Mutations in a minibinder designed against the toxin RelE

The target is the addiction module toxin RelE from candidate phyla bacteria.

Target sequence: MIWQIALYTDEEGKCPVEEFLDSIPISHRAKILQRVQMLAEWGPNLPYPYSSQVEGALRELRAPYGKSQYRVLYYGDIHRVFVLLHAFRKQTDEIPEQEKQVARQRMQADQQEKGV

Starting binder sequence: RDAEGRPTLIELMRRRSKRSAREAREQGDAELEAILLDLLEAARKKMRGDPSDFLRDLRRFFEYFYRQGGLKPEDLEFLPQ

Backbone model:
């Protein structure tokens, strides 16, 4: 099955994932972009440790760089599109509830834009 | 909410990989520049439905990140052949 990649945008058209990428060093950014391309190439078959389930429909794309633990939270919509919702640097062993809540809110907003 | 479509993989790579490749060149990192340009090209090929060289280039990408201290042991468990 062919899956596409899209990025969540807010009401002003801003893309939080791109803004996060702009905030980190170029080499770290390149690894995250490489992981996004891996998701595009493998689709739902991208295995651990590159991707794993977080909760329900919410999944994480994993891009460690040295001591930095980057995550991109995403979901698959009804049209076989992986929508990148939220990127952050994880500072604990578990993803903080605050980060998951941001991703859930964006997922719900994205779903409502499509009339679902 | 606007009826505008979401940015796609190709738009992400145009906006970020191309700019970042220029920044890498300005910092003197030709290898990182090449990696970022290769990511853009992989996205272009996927958009067109063309075969990608991305899988064949993965070892070069992982070797670069290994030398930079950016690769963890678990990254090596699923290197495609």
């Amino acid at each position: 099955m062919i899956w596409q990649i899209a990025l969540y945008t807010d009401e002003e058209g801003k893309c939080p994932v791109e803004e996060f990428l702009d905030s980190i060093p170029i080499s770290h950014r390149a690894k995250i972009l490489q992981r996004v391309q891996m998701l595009a190439e493998w689709g739902p078959n991208l295995p651990y440790p590159y991707s794993s389930q977080v909760e329900g429909a919410l999944r994480e794309l994993r891009a460690p760089y040295g001591k930095s633990q980057y995550r991109v939270l995403y979901y698959g919509d009804i049209h076989r599109v992986f929508v990148l919702l939220h990127a952050f640097r994880k500072q604990t062993d578990e993803i903080p509830e605050q980060e998951k809540q941001v991703a859930r809110q964006r997922m719900q907003a994205d779903q409502q834009e499509k009339g679902v | 909410r606007d009826a505008e479509g979401r940015p796609t993989l190709i738009e992400l790579m145009r906006r970020r990989s191309k700019r970042s490749a220029r920044e890498a060149r300005e910092q003197g990192d030709a290898e990182l520049e090449a990696i970022l340009l290769d990511l853009l090209e992989a996205a272009r090929k996927k958009m067109r439905g063309d075969p990608s060289d991305f899988l064949r280039d993965l070892r070069r990408f992982f070797e670069y990140f290994y030398r930079q201290g950016g690769l963890k042991p678990e990254d090596l468990e699923f290197l495609p052949q």

All structures and effects described here are computed predictions that no experiment has verified.

Round 1. F54T in the binder is expected to lower affinity for the target. Phe54, in helix 3, lies against the target's Gln34, Gln37, Met38 and Glu41, whereas threonine reaches only the target's Trp42. The small side chain probably cannot cover the surface that the ring buries.

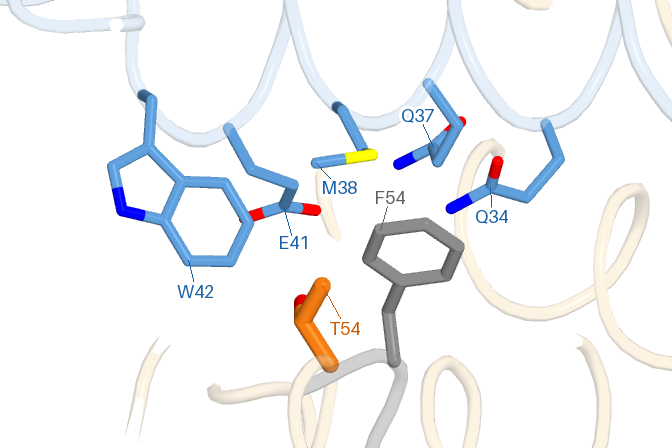
F54T near target Gln34, Gln37, Met38, Glu41 and Trp42, with the old side chain in gray, the new one in orange and target residues in blue. Throughout, dashed lines are the polar contacts of just the one model drawn; some don't hold up in repeat predictions, and the text doesn't count them.

Round 2. In the predictions, L39E appears to compromise binding. Leu39, in helix 2, rests against the target's Leu33, Gln34 and Gln37. Glutamate finds no lasting partner and the binder shifts, likely because a charge is costly to bury beside a leucine.

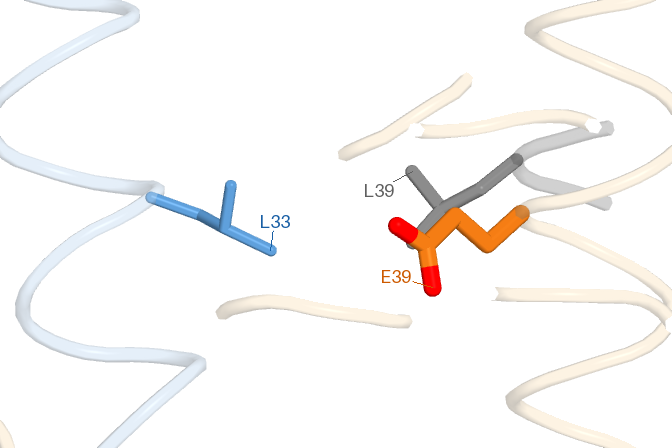
L39E and target Leu33, with the old binder superposed on the new pose.

Round 3. F65D seems to diminish predicted affinity sharply. Phe65, in helix 3, contacts the target's Ala30, Lys31 and Tyr65, and with aspartate the model cannot place the binder reliably. This patch apparently needs nonpolar bulk more than a countercharge for the lysine.

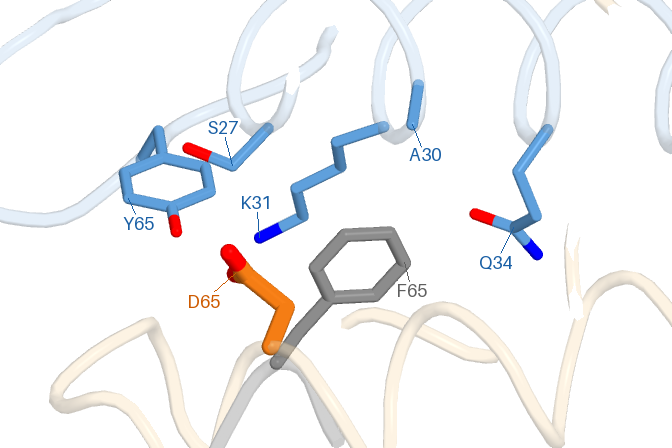
F65D superposed on the earlier pose, near target Ala30, Lys31 and Tyr65.

Round 4. By the model's reckoning, the D75I variant is a far weaker binder than the best design so far. Asp75, in helix 4, forms salt bridges with the target's Lys31 and Arg35 and a backbone hydrogen bond to its Tyr50. Isoleucine cannot pair with either charge, which may be why no dependable complex emerges.

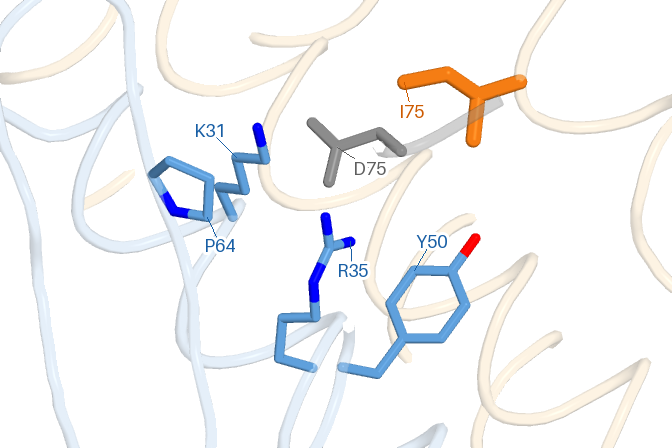
D75I superposed on the earlier pose, near target Lys31, Arg35 and Tyr50.

Round 5. A24G/L55E, compared with the best design so far, produces much looser predicted binding, with no well-defined pose. Ala24, in helix 1, only grazes the target's Ile26, while Leu55, in helix 3, leans on the target's Trp42. Glycine could loosen the helix and glutamate could spoil the hydrophobic contact, but the two effects cannot be separated.

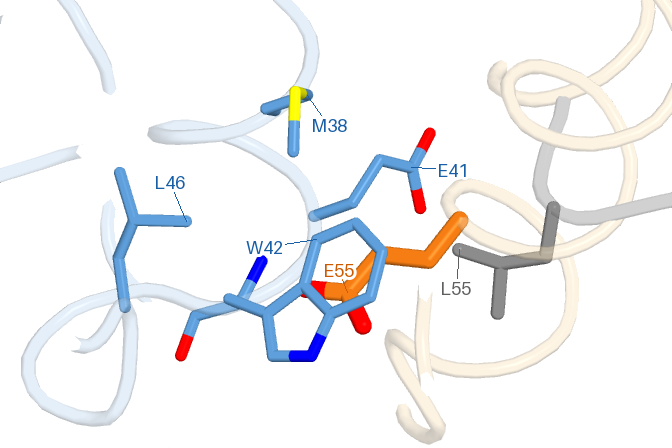
L55E superposed on the earlier pose, near target Met38, Glu41 and Trp42.

Round 6. L32N/L71V is expected to lower affinity greatly, and the binder's placement becomes uncertain. Leu32, in helix 2, covers the target's Ile26 and Ser27, and the loop residue Leu71 brushes the target's Lys31. A polar amide is a poor match for isoleucine, although the shorter valine may share the blame.

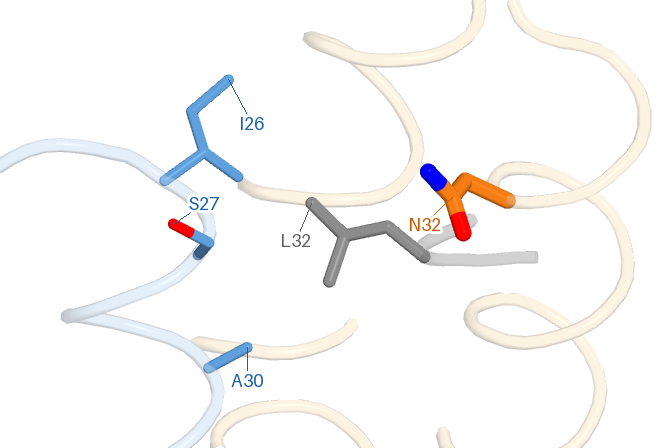
L32N superposed on the earlier pose, near target Ile26, Ser27 and Ala30.

Round 7. As modelled, S20R appears to compromise binding. Ser20, in helix 1, hydrogen-bonds to the target's Arg29. Arginine gains a salt bridge with the target's Asp22 but brings its positive charge close to Arg29. The binder moves, and its Leu12 and Met13 leave the target's Leu33, so repulsion and lost packing plausibly outweigh the new ion pair.

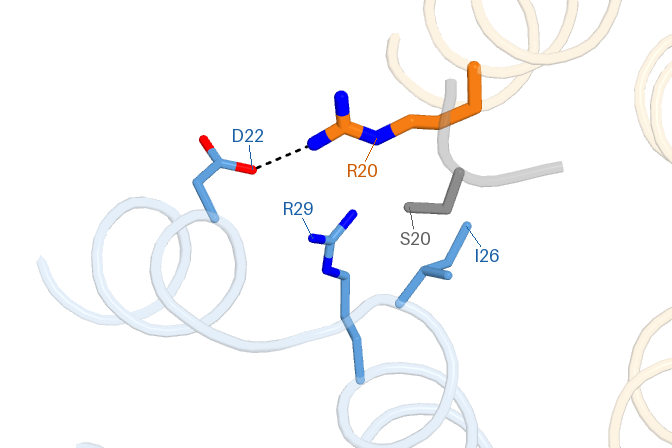
S20R with target Asp22, Ile26 and Arg29.

Round 8. F54D seems to diminish computed affinity severely. Aspartate keeps none of the ring's contacts in helix 3, and the binder's Phe62 also loses the target's Tyr50. The drop exceeds that with threonine, suggesting that charge adds to the cost of losing bulk here.

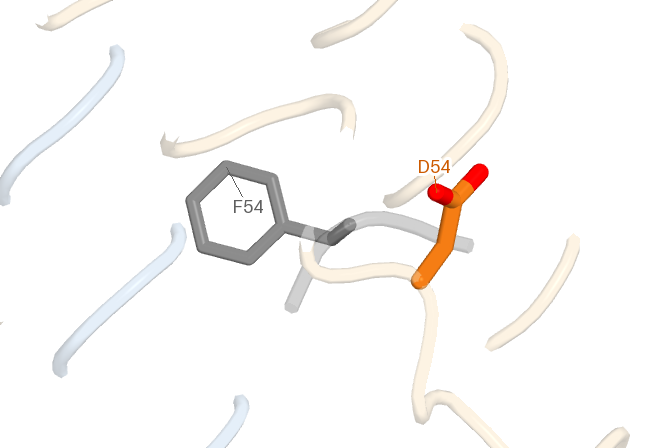
F54D, with the old binder superposed on the new pose and no target residue near enough to draw.

Round 9. The model rates the R6F/F78I variant a weaker binder than the best design so far. Arg6, in the N-terminal loop, forms salt bridges with the target's Asp77 and Asp110, while phenylalanine holds no stable contact. In the C-terminal loop, replacing Phe78 with isoleucine keeps the target's Tyr50 and trades its Pro47 for Met38 as the pose moves. The lost ion pairs are a likely cause, though neither mutation is tested alone.

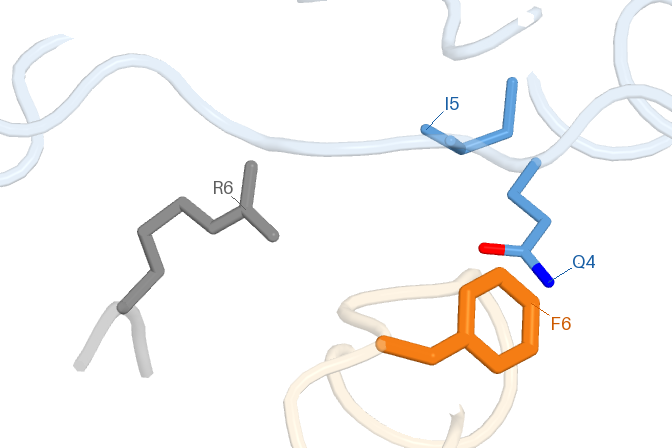
R6F near target Gln4 and Ile5, with the old binder superposed on the new pose.

Round 10. K46W/G69N, set against the best design so far, gives much looser modelled binding. Lys46, in helix 2, hydrogen-bonds to the backbone of the target's Trp3 and Ala40. Tryptophan lacks the flexible amine suited to this role and makes no persistent contact, and the binder repositions. Loop position 69 is marginal with either residue, though losing glycine could strain the turn.

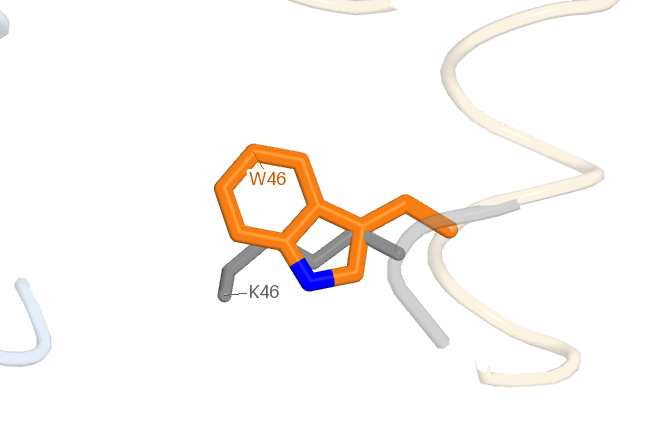
K46W, with the old binder superposed on the new pose and no target residue within drawing range.

Round 11. D75E is expected to raise affinity for the target. Glutamate retains the salt bridges from helix 4 to the target's Lys31 and Arg35 and the backbone hydrogen bond to its Tyr50. These unchanged contacts do not explain the gain, although the longer side chain might ease the geometry in this pose. The variant becomes the best design so far.

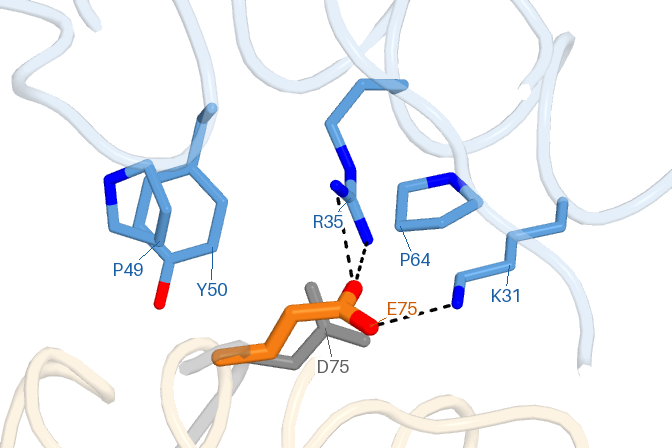
D75E with target Lys31, Arg35 and Tyr50.

Round 12. In the predictions, R19K appears to be neutral. Arg19, in helix 1, forms a salt bridge with the target's Asp22 that lysine does not sustain. This ion pair presumably contributes little, and the mutation is not carried forward.

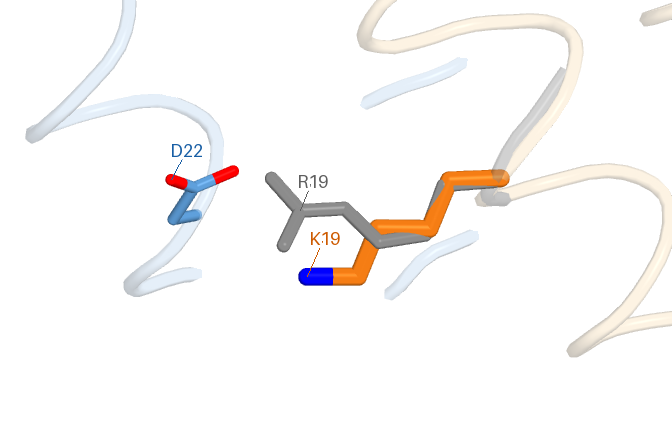
R19K with target Asp22.

Round 13. E4L seems to leave predicted affinity intact. Both side chains lie against the target's Lys114 from the N-terminal loop, and the binder's Pro7 adds a contact with the target's Leu7. The negative charge therefore looks dispensable, but with no gain, Glu4 stays.

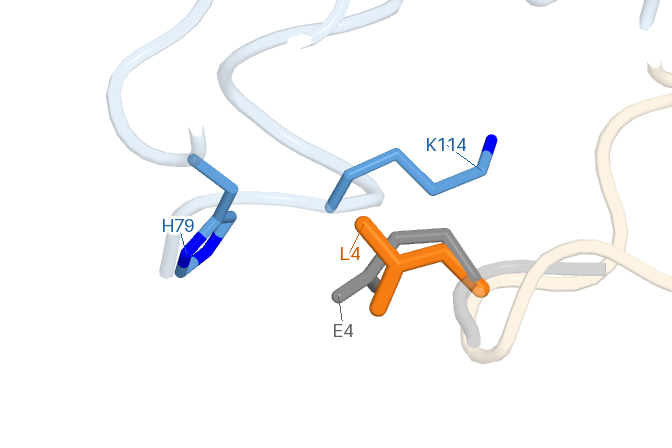
E4L with target His79 and Lys114.

Round 14. By the model's reckoning, the L39Q/L58I variant binds far more weakly than the best design so far. Glutamine at 39 exchanges the leucine's packing against the target's Leu33, Gln34 and Gln37 for hydrogen bonds involving backbone atoms with the target's Ala30 and Gln37. In helix 3, isoleucine at 58 keeps the target's Met38 but swaps its Gln34 for Trp42. Together with round 2, this suggests that position 39 prefers a nonpolar residue, though L58I may contribute.

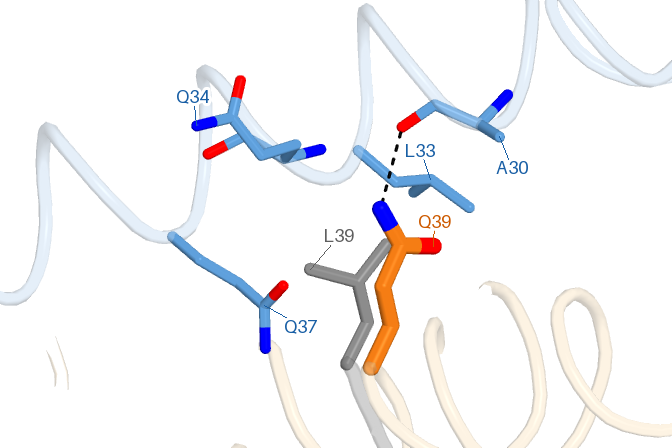
L39Q with target Ala30, Leu33, Gln34 and Gln37.

Round 15. F62T/F78D, compared with the best design so far, produces far looser computed binding. Phe62, in helix 3, contacts the target's Met38 and Tyr50, and Phe78 contacts its Pro49 and Tyr50. Both replacements merely skim the target, and the pose changes. Removing two rings from this hydrophobic patch is the likely cause, with the share of each unknown.

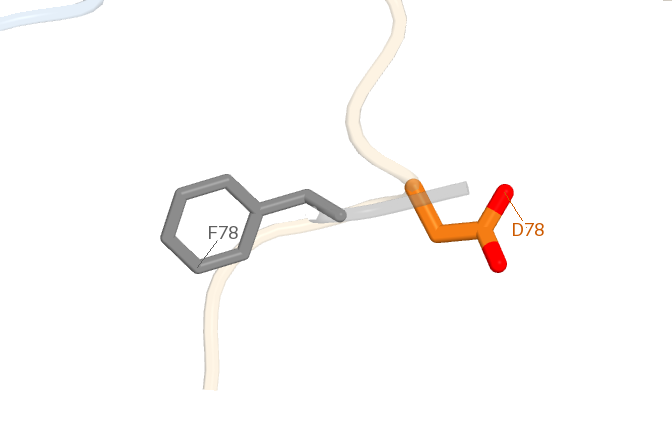
F78D, with the old binder superposed on the new pose and no target residue close enough to show.

Round 16. R16Q/G70A is expected to raise affinity. In helix 1, glutamine replaces the salt bridges of Arg16 to the target's Glu18 and Asp22 with hydrogen bonds, and also touches the target's Leu21. At loop position 70, alanine gives up a backbone hydrogen bond to the target's Lys31 and meets its Tyr65.

The binder resettles, with its Leu9 gaining the target's Val36 and its Leu12 gaining Leu21, while helix 2 loses contacts. Closer nonpolar packing along helix 1 may explain the result, but neither mutation can be credited alone. Both are carried forward.

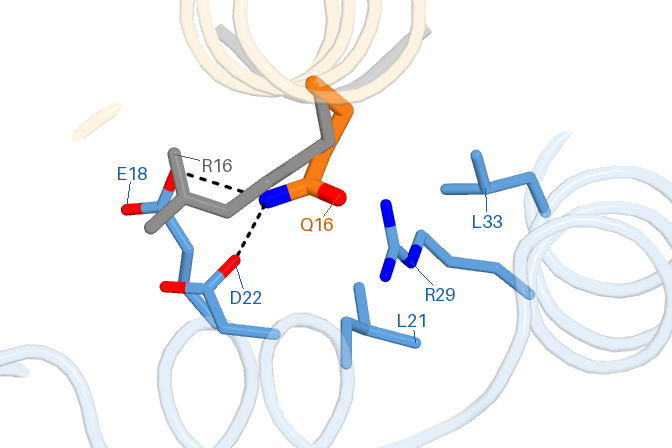
R16Q with target Glu18, Leu21, Asp22, Arg29 and Leu33.

Round 17. As modelled, F61L/E75H appears to compromise binding. Leucine at 61, in helix 3, weakens the ring's contact with the target's Ala30. Histidine at 75 still touches the target's Lys31 but loses the salt bridges to it and to Arg35. This agrees with the need for an acid suggested by round 4, although F61L may add to the loss.

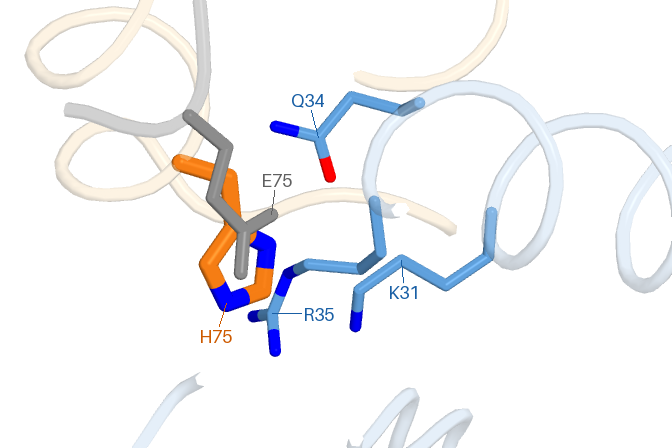
E75H with target Lys31, Gln34 and Arg35.

Round 18. E75D seems to leave computed affinity intact. Aspartate preserves the salt bridges to the target's Lys31 and Arg35 and the contacts with its Gln34. The advantage of glutamate in round 11 does not recur in the shifted pose, so charge appears to matter more consistently than length. Glu75 is retained.

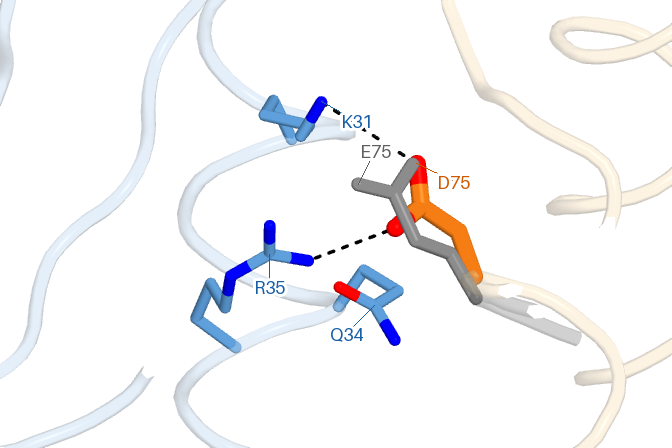
E75D with target Lys31, Gln34 and Arg35.

The best design overall carries R16Q/G70A/D75E. It is predicted to bind far better than the starting design, and its interface is modelled with confidence.

Final binder sequence: RDAEGRPTLIELMRRQSKRSAREAREQGDAELEAILLDLLEAARKKMRGDPSDFLRDLRRFFEYFYRQGALKPEELEFLPQ

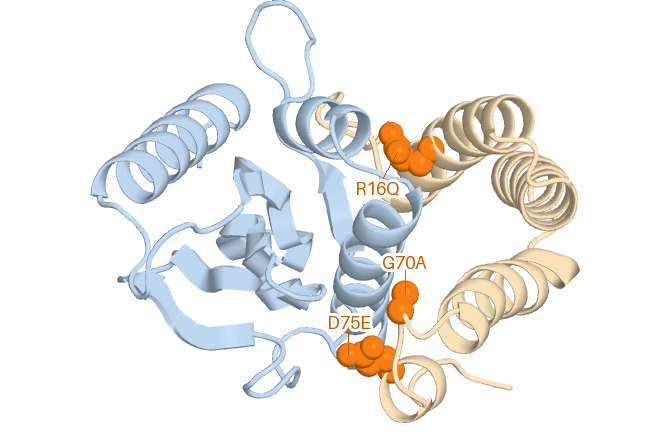
The final complex, with the target in pale blue, the binder in pale orange and the mutated side chains as orange spheres.

The predictions favor a binder that covers the target's helical surface from Ile26 to Glu41 with large nonpolar side chains. In the final pose these include the binder's Phe61, Phe62, Phe65 and Phe78, the last occupying the patch first held by Phe54. Binder positions 39 and 54 prefer hydrophobic residues in the starting pose but leave the interface after the shift. The binder's Leu9, Leu12 and Met13 extend the coverage across the target's Ile5, Leu7, Leu21, Leu33 and Val36, while its Pro7 and Leu9 make backbone hydrogen bonds to a target strand.

Among polar contacts, the predictions most clearly favor an acid at binder position 75, facing the target's Lys31 and Arg35. They also support a small hydrogen-bonding residue at 20 and, less certainly, arginine at 6 for the target's Asp77 and Asp110, and glutamine at 16 paired with alanine at 70. Binder positions 4 and 19 tolerate the substitutions tried. The changes to avoid are small or charged residues in place of the contacting phenylalanines and leucines, loss of the acid at 75, and a positive charge at 20 beside the target's Arg29.